# Nanobody substitutions at the MadC interface

The target is malonyl-S-ACP:biotin-protein carboxyltransferase MADC (madC) from Malonomonas rubra.

Target sequence: AKWTELQDKSFLEATARERAVGIVDEGTFTEFCGPFDKIYSPHLPLMGEAIEYDDGLVAGVGKIGKKPIFVISQEGRFIGGSIGEVSGAKMVKTIQLASDLYEEMVSEKPDLPEEMRPAVVISFETGGVRLHEANAGLLAHAEVMDQIQNCRGRVPIISLIGSRVGCFGGMGFVAAATDVIIMSQFGRLGLTGPEVIEQEMGKDEFDASDRALVYRTTGGKHKYIIGDCNYLAADSIRSFRETTTAVLQKPMEEIETFRRIGSMEKIKEQIELVKLSVSLKPKDSMDVWAHAGNENPESLINMTLDEFLAQAKRLKA

Starting nanobody, numbered sequentially along the chain: EVQLVESGGGVVQPGRSLRLSCAASGFTFSSYYMHWVRQAPGKGLEWIGYIYHSGRTFYNPSLKSLVTISRDDSTNTLYLQMNSLRAEDTAIYYCARGTPLYEALTKGRSFDYWGKGTLVTVSS

Predicted complex (target, then binder):
């Protein structure tokens, strides 16, 4: 399909490759070690060692304007988007290459213009670790977190969550660690904040069955209201691309202010939402929205994106 | 003019170690990735590894345990340490300047300048 046709395609229904190609500027995407790519690259020896297939993960680099964009795009149609040894290695190396490029650029020009700063975009579509490769998948999660930490303050990392499978398991923590999270209303994100609090405080403080009800409310509108994601996009590649572009025009210092995972204030907010959810015993996000002051929570489901964002600003205050 | 001159080759017995050097001039050495590549008699080029300006290295997986690449930006010198040498390590060893990373990733050209090589012969 032509790049311009991809822009109107549903982000939910798109393949991982369509999402990756469509997020960056037309004609700029170069895929690393694709299933039909026989070209060996010494900069990618770990990937070359491991891959005859993409292992359900598309990785590459393109541009938005002058800015190099390293893209990681998971394919839920491949083993539920689960993370194995090969896909884990591709993810880790792609993030590492972004920081390597940043270091190269700064060594040549210490006052690197913000418009040229490399970035990473991760389009999540995963249920978590692949059971048959569990040890390798868990190691990959730790290595990805290390690379995200290495990028902080230098290379912005943007999470996109709007695909059919969503972002679950350990990748929920990975997404939470990135600088900015963009979701559509169809995006689903699990295992953030509250699950970490339960682990730290013990099961007696937070009953898992009651918290599981709260955590099944994983959708983009709910996540936006509670501050677990920073932006809502419409369900199109165009909307995710435009939102990503707008975020990446900001200086790195501003982008860092969107990252709040681990903030004591965010932890306190998550604890209060868990307490409220237990006391209300809600079945979905509508019960939480009603308690937060929306007298007609069913109307939020049917609102256009613009109407929802206007009302959501009042709820988040 | 970019120049890369390898040295340190010669005849060495199996099991021994050898350190090759590559003297660089004509460019800002500290700003470039550098590679080592070898060519055994009658065979094609074999990539050994590269080192970033920051000092982080990547190696051909088949050689990873046998080699160490380092650089000294103050003397514009690239090094290759080879251990436990075997007869199959007999080759001409080249250093090469890396193409800037973005172009290497997008255009498939990993090197832009080569040295003339230094011969290593591993034999009893």
């Amino acid at each position: 399909a032509k790049w311009t046709e991809l822009q109107d395609k549903s982000f939910l229904e798109a393949t991982a490759r369509e999402r990756a190609v469509g997020i960056v500027d037309e004609g700029t995407f170069t895929e690393f070690c694709g299933p039909f790519d026989k070209i060996y690259s010494p900069h990618l020896p770990l990937m070359g060692e491991a891959i005859e297939y993409d292992d359900g993960l598309v990785a590459g680099v393109g541009k938005i304007g002058k800015k190099p964009i390293f893209v990681i795009s998971q394919e839920g149609r491949f083993i539920g988007g689960s993370i194995g040894e090969v896909s884990g290695a591709k993810m880790v190396k792609t993030i590492q290459l972004a920081s390597d490029l940043y270091e190269e650029m700064v060594s040549e020009k210490p006052d690197l213009p913000e418009e040229m700063r490399p970035a990473v975009v991760i389009s999540f579509e995963t249920g978590g670790v692949r059971l048959h490769e569990a040890n390798a998948g868990l190691l990959a999660h730790a290595e990805v977190m290390d690379q995200i930490q290495n990028c902080r303050g230098r290379v912005p990392i943007i999470s996109l969550i709007g695909s059919r499978v969503g972002c679950f398991g350990g990748m929920g923590f990975v997404a939470a660690a990135t600088d900015v999270i963009i979701m559509s209303q169809f995006g689903r994100l699990g295992l953030t904040g509250p699950e970490v609090i339960e682990q730290e405080m013990g099961k007696d403080e937070f009953d898992a069955s009651d918290r599981a009800l709260v955590y099944r409310t994983t959708g983009g509108k709910h996540k936006y209201i509670i501050g677990d994601c920073n932006y809502l996009a419409a369900d199109s590649i165009r909307s995710f691309r435009e939102t990503t572009t707008a975020v990446l025009q900001k200086p790195m210092e501003e982008i860092e202010t969107f990252r709040r995972i681990g903030s004591m204030e965010k932890i306190k907010e998550q604890i209060e939402l868990v307490k409220l959810s237990v006391s209300l015993k809600p079945k979905d996000s509508m019960d939480v929205w009603a308690h937060a002051g929306n007298e007609n929570p069913e109307s939020l489901i049917n609102m256009t994106l613009d109407e929802f964002l206007a009302q959501a600003k009042r709820l988040k205050a | 003019e970019v120049q890369l001159v390898e040295s340190g080759g010669g005849v060495v017995q199996p099991g021994r170690s050898l350190r090759l050097s590559c003297a660089a001039s004509g460019f800002t050495f500290s700003s470039y990735y550098m590679h080592w590549v070898r060519q055994a008699p009658g065979k094609g080029l074999e990539w050994i590894g590269y080192i970033y300006h920051s000092g982080r290295t990547f190696y051909n997986p088949s050689l990873k345990s046998l080699v160490t690449i380092s650089r000294d930006d103050s003397t514009n010198t690239l090094y290759l340490q080879m251990n436990s040498l075997r007869a199959e390590d007999t080759a001409i060893y080249y250093c090469a300047r890396g193409t800037p990373l973005y172009e290497a990733l997008t255009k498939g050209r990993s090197f832009d300048y080569w040295g003339k090589g230094t011969l290593v012969t591993v034999s009893s």

Every structure and binding outcome described here is a computed prediction, not a measurement.

## CDR2 and CDR3

The variant combining R56I and Y102E will presumably bind far more weakly than the starting design. In that design, binder Arg56 forms a salt bridge with target Asp100 and a hydrogen bond to target Gln96, while binder Tyr102 rests against the target's Val61, Lys63, Pro68 and Leu101. Isoleucine cannot make those polar bonds, and glutamate brings a charge to a largely nonpolar patch. Either could explain why the variant has no reliable pose, and neither is kept.

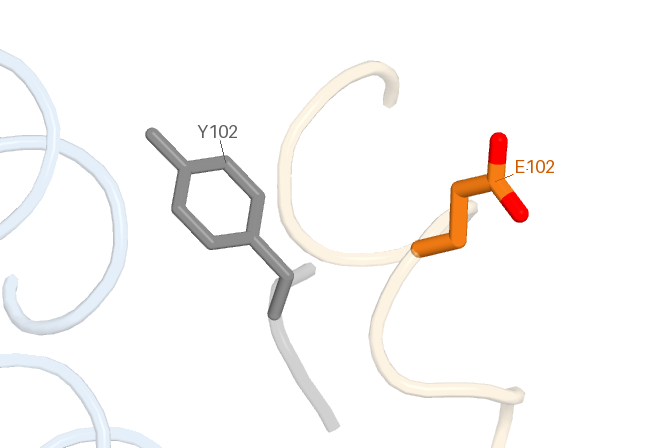
Y102E with the old binder laid onto the new pose, the old side chain in gray and the new in orange; target residues, blue in close-ups, are too distant to be drawn. In every panel, a dashed line is a polar contact in that particular model; the text follows the consensus of the predictions, so the two can differ.

## CDR1 and the target helix

The predicted affinity conferred by T28I with R97K exceeds that of the starting design. Binder Thr28 has no lasting contact, whereas Ile28 lies against target Glu108. Nearby, binder Tyr32 gains packing with target Glu104 and Glu108 and a hydrogen bond to the latter. Binder position 97 makes no steady contact as either residue, so any effect there is probably indirect. Neither substitution can be credited alone, and both carry forward.

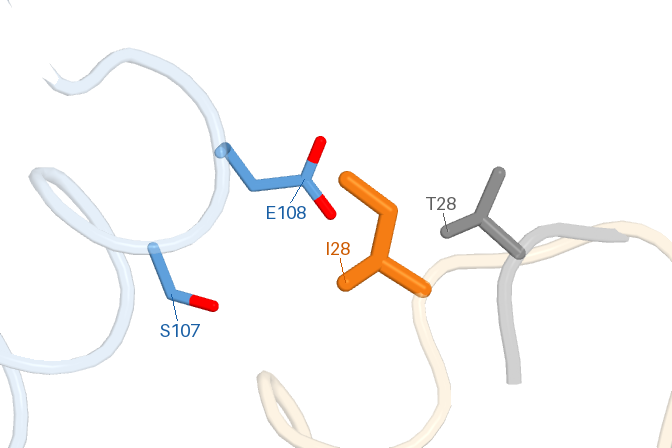
T28I beside target Ser107 and Glu108.

Pairing I28T with Y33W leaves the binder's modelled hold on the target about as it is in the best design so far. Binder Thr28 only grazes target Glu108. Binder Trp33 keeps the tyrosine's packing against target Leu46 but lacks its hydrogen bond to target Asp100. The pose shifts, and binder Tyr32 and Tyr52 also lose hydrogen bonds. The contacts do not explain why these losses cost so little, and the variant is set aside.

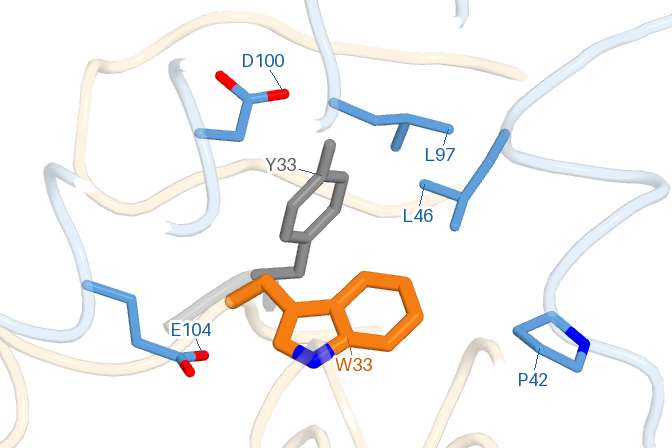
Y33W with target Pro42, Leu46, Leu97, Asp100 and Glu104.

With I28T and E103A, the complex is predicted to form about as readily as with the best design so far. Binder position 103 has no steady contact before or after. Binder Thr28 again gives up the packing against target Glu108, and binder Tyr32, Tyr33 and Leu101 lose contacts, but a new hydrogen bond from binder Ser31 to that glutamate may compensate. Isoleucine thus seems dispensable at position 28, though neither substitution is adopted.

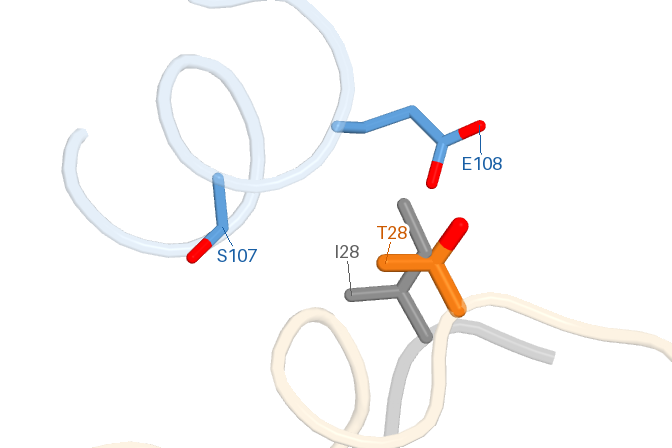
I28T beside target Ser107 and Glu108.

For the variant with I28T and Y33H, the computed strength of binding shrinks relative to the best design so far. Binder Thr28 only brushes target Ser107 and Glu108, and binder His33 keeps neither the packing against target Leu46 nor the bond to target Asp100. Binder Tyr52 and Phe58 also lose contacts. Since I28T is tolerated in the previous variants, histidine is the likelier cause, perhaps because its smaller ring cannot fill the space that tyrosine or tryptophan does. The pair is dropped.

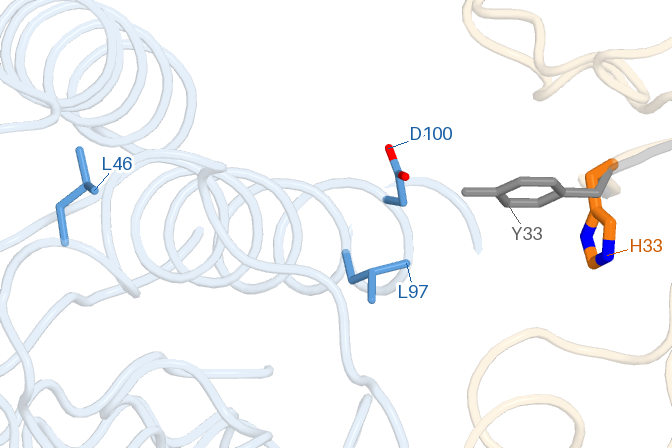
Y33H with target Leu46, Leu97 and Asp100.

The variant carrying I28R, S31A and G98S is expected to bind more strongly than the best design so far. Binder Arg28 lies along target Ser107 and Glu108 and hydrogen-bonds to the Ser107 backbone, and its positive charge plausibly suits this acidic helix. Binder Ala31 gives up the serine's bond to target Ser107, and binder Ser98, like the glycine, has no steady contact. Elsewhere, binder Tyr52 gains a bond to target Glu103, while binder Tyr33 leaves target Leu46 and binder Phe58 leaves target Gly48 and Glu49. The substitutions carry forward as a group.

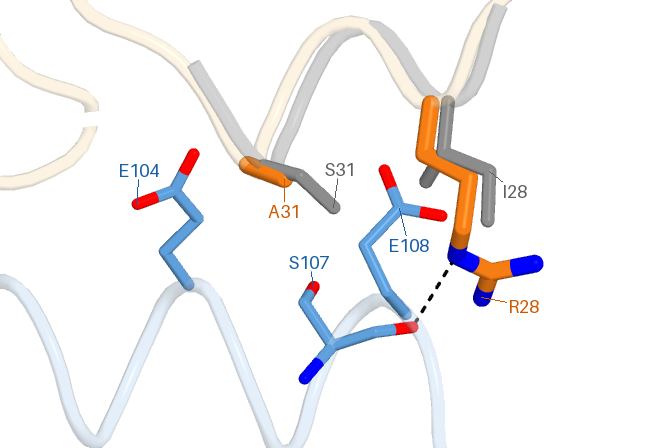
I28R and S31A with target Glu104, Ser107 and Glu108.

The predicted affinity conferred by A31S alone slightly trails that of the best design so far. Where alanine only skims the helix, binder Ser31 hydrogen-bonds to target Ser107 and Glu108. The pose shifts, however: binder Tyr50 gains a bond to target Lys93, but binder Arg28 loses its packing and binder Leu101 parts from target Leu97. The lost packing may narrowly outweigh the added bonds, and Ala31 stays.

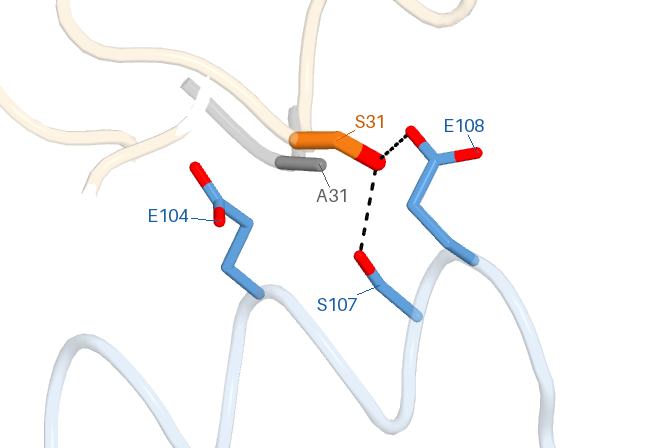
A31S with target Glu104, Ser107 and Glu108.

Together, R28T, A31S and H53Q leave the modelled hold on the target far looser than in the best design so far. No dependable pose emerges. The variant removes binder Arg28, which bonds to the target's Ser107 backbone, and binder His53, which bonds to target Glu103. A31S alone costs little and Thr28 is tolerated in earlier designs, so suspicion falls on H53Q or on the combination. None is retained.

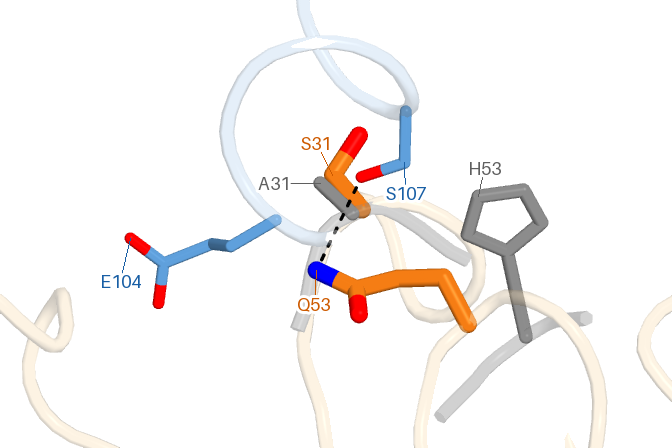
A31S and H53Q with target Glu104 and Ser107, the old binder laid onto the new pose.

## CDR1 together with CDR3

With A31S and S110A, the complex is expected to form about as readily as with the best design so far. Binder Ser31 bonds to target Ser107, and binder Ala110 loses the serine's glancing contact with target Pro42. In the shifted pose, binder Phe58 meets target Lys93 while binder Arg28 slips off target Glu108. These small exchanges appear to cancel, and the design is unchanged.

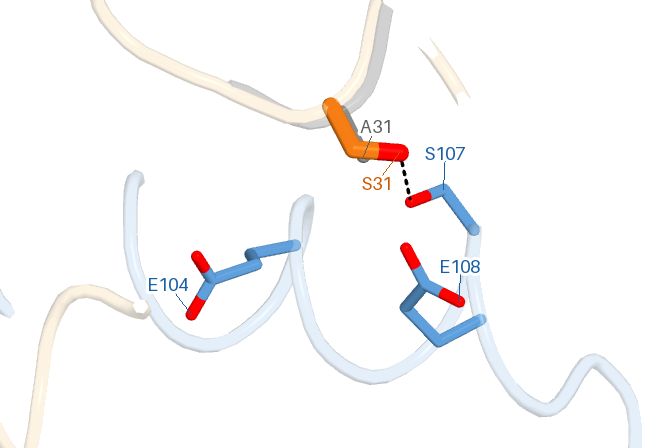
A31S near target Glu104, Ser107 and Glu108.

For the variant with Y32R, L101M and L105P, predicted binding strength falls far below that of the best design so far. All the replaced residues engage the target. Binder Tyr32 contacts target Glu104 and Glu108, binder Leu101 sits against target Leu97, Asp100 and Leu101, and binder Leu105 against target Phe32, Phe70 and Leu97. Proline could distort CDR3, methionine could fit less snugly, and arginine lacks the tyrosine's ring. The variant has no trustworthy pose to separate these possibilities and is discarded.

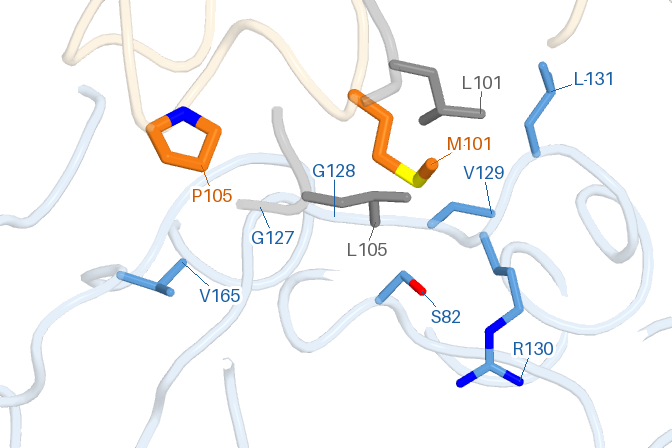
L101M and L105P, the old binder laid onto the new pose, with target Ser82, Gly127 through Leu131, and Val165.

## CDR2 and the target loop around Pro45

The variant combining A31S, F58E and S110A will presumably bind on par with the best design so far. Binder Phe58 has no steady contact in that design, and Glu58 only skirts target Pro45, Leu46, Lys93 and Gln96. As the pose shifts, binder Ser31 bonds to target Ser107 and Glu108, binder Ala110 and Trp47 settle against target Pro42, and binder Tyr50 reaches target His43 and Lys93. Binder Arg28 loses both its bond and its packing, which may offset those gains. The variant is not adopted.

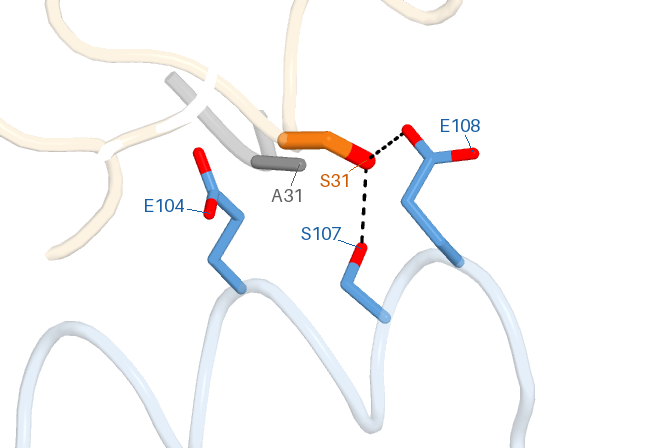
A31S alongside target Glu104, Ser107 and Glu108.

The computed affinity conferred by A31S with F58E exceeds that of the best design so far. Binder Ser31 bonds to target Ser107 and Glu108, binder Glu58 now lies against target Pro45, and binder Arg28 keeps its backbone bond. Because A31S alone is slightly unfavorable, the gain points to F58E in this setting. Its charge may suit nearby target Lys93, although no salt bridge appears. The benefit seems to depend on context, since it is absent when S110A is also present. A31S and F58E both carry forward.

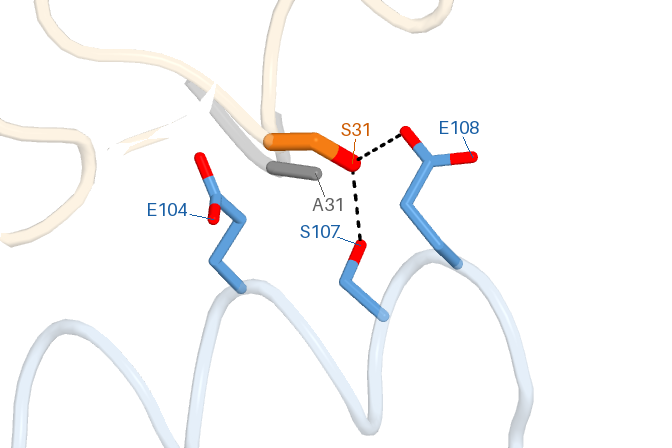
A31S shown with target Glu104, Ser107 and Glu108.

Combining R28D with E58V leaves the predicted hold on the target far looser than in the best design so far. Binder Asp28 loses the bond to the target's Ser107 backbone, and binder Val58 only grazes target Pro45 and Gly48. Binder Ser31, Tyr32 and Tyr33 all lose hydrogen bonds to the helix, suggesting that its acidic surface repels the aspartate, though valine may share the blame. New contacts, including a salt bridge from binder Lys64 to target Glu49, do not make up the difference, and the pair is dropped.

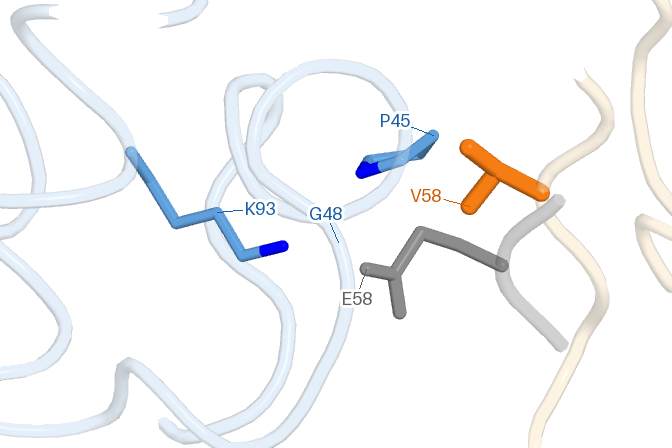
E58V with target Pro45, Gly48 and Lys93.

With Y50N, E58W and S98G, the complex is predicted to form slightly less readily than with the best design so far. Binder Asn50 loses the tyrosine's packing against target Pro45 and its bond to target Lys93. Binder Gly98 lacks the bond that Ser98 by now makes to target His43, and binder Leu105 parts from target Leu97. Binder Trp58 rests on target Lys93 instead of Pro45, which may soften these losses. None is kept.

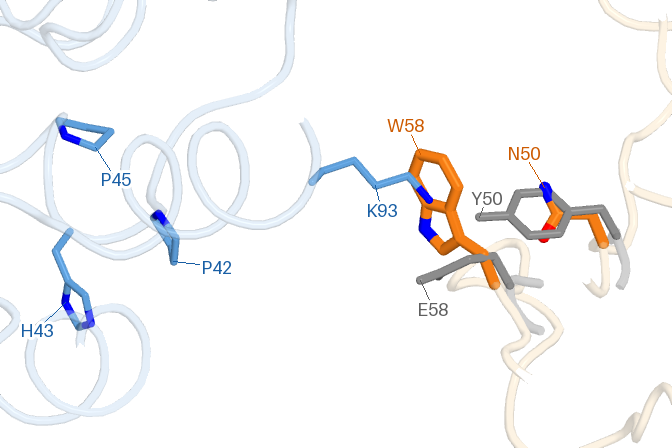
E58W and Y50N with target Pro42, His43, Pro45 and Lys93.

## The whole interface

The best design overall is the variant that adds A31S and F58E. It differs from the start by T28R, F58E, R97K and G98S, with position 31 back at serine. It is predicted to bind far better than the starting design, and its modelled interface is moderately confident.

Final sequence: EVQLVESGGGVVQPGRSLRLSCAASGFRFSSYYMHWVRQAPGKGLEWIGYIYHSGRTEYNPSLKSLVTISRDDSTNTLYLQMNSLRAEDTAIYYCAKSTPLYEALTKGRSFDYWGKGTLVTVSS

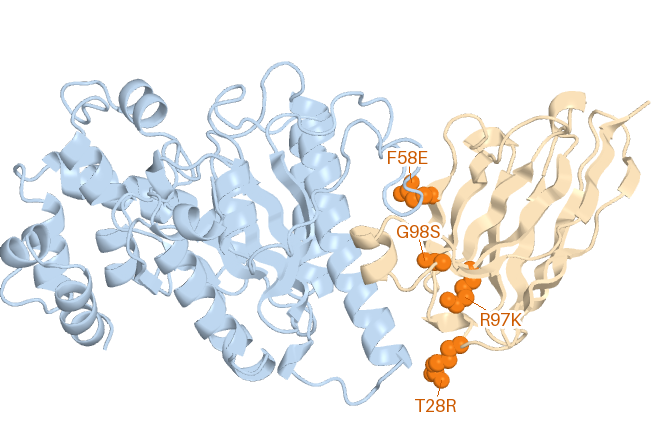
The final complex, with the target in pale blue, the binder in pale orange and the side chains that differ from the start as orange spheres.

The predictions favor a binder with nonpolar bulk in CDR3, where Leu101, Tyr102 and Leu105 cover the target's Phe32, Val61, Pro68, Phe70, Leu97 and Leu101. Along the acidic target helix from Asp100 to Glu108, they favor hydrogen-bond donors and positive charge: binder Arg28, Ser31, Tyr32, Tyr52 and Arg56, with a large aromatic at position 33. At the target loop from Pro42 to Pro45, they favor binder Glu58 in the company of Ser31 and Ser110, while binder His35, Trp47, Tyr50, Ser98 and Phe111 supply further contacts.

The predictions disfavor variants with an acidic residue at binder position 28 or 102, histidine at 33, proline at 105, or a replacement for His53 or Arg56. Each of these cautions is an inference from substitutions made in combination. Added hydrogen bonds alone do not ensure a predicted gain, particularly when the pose shifts and packing is lost elsewhere.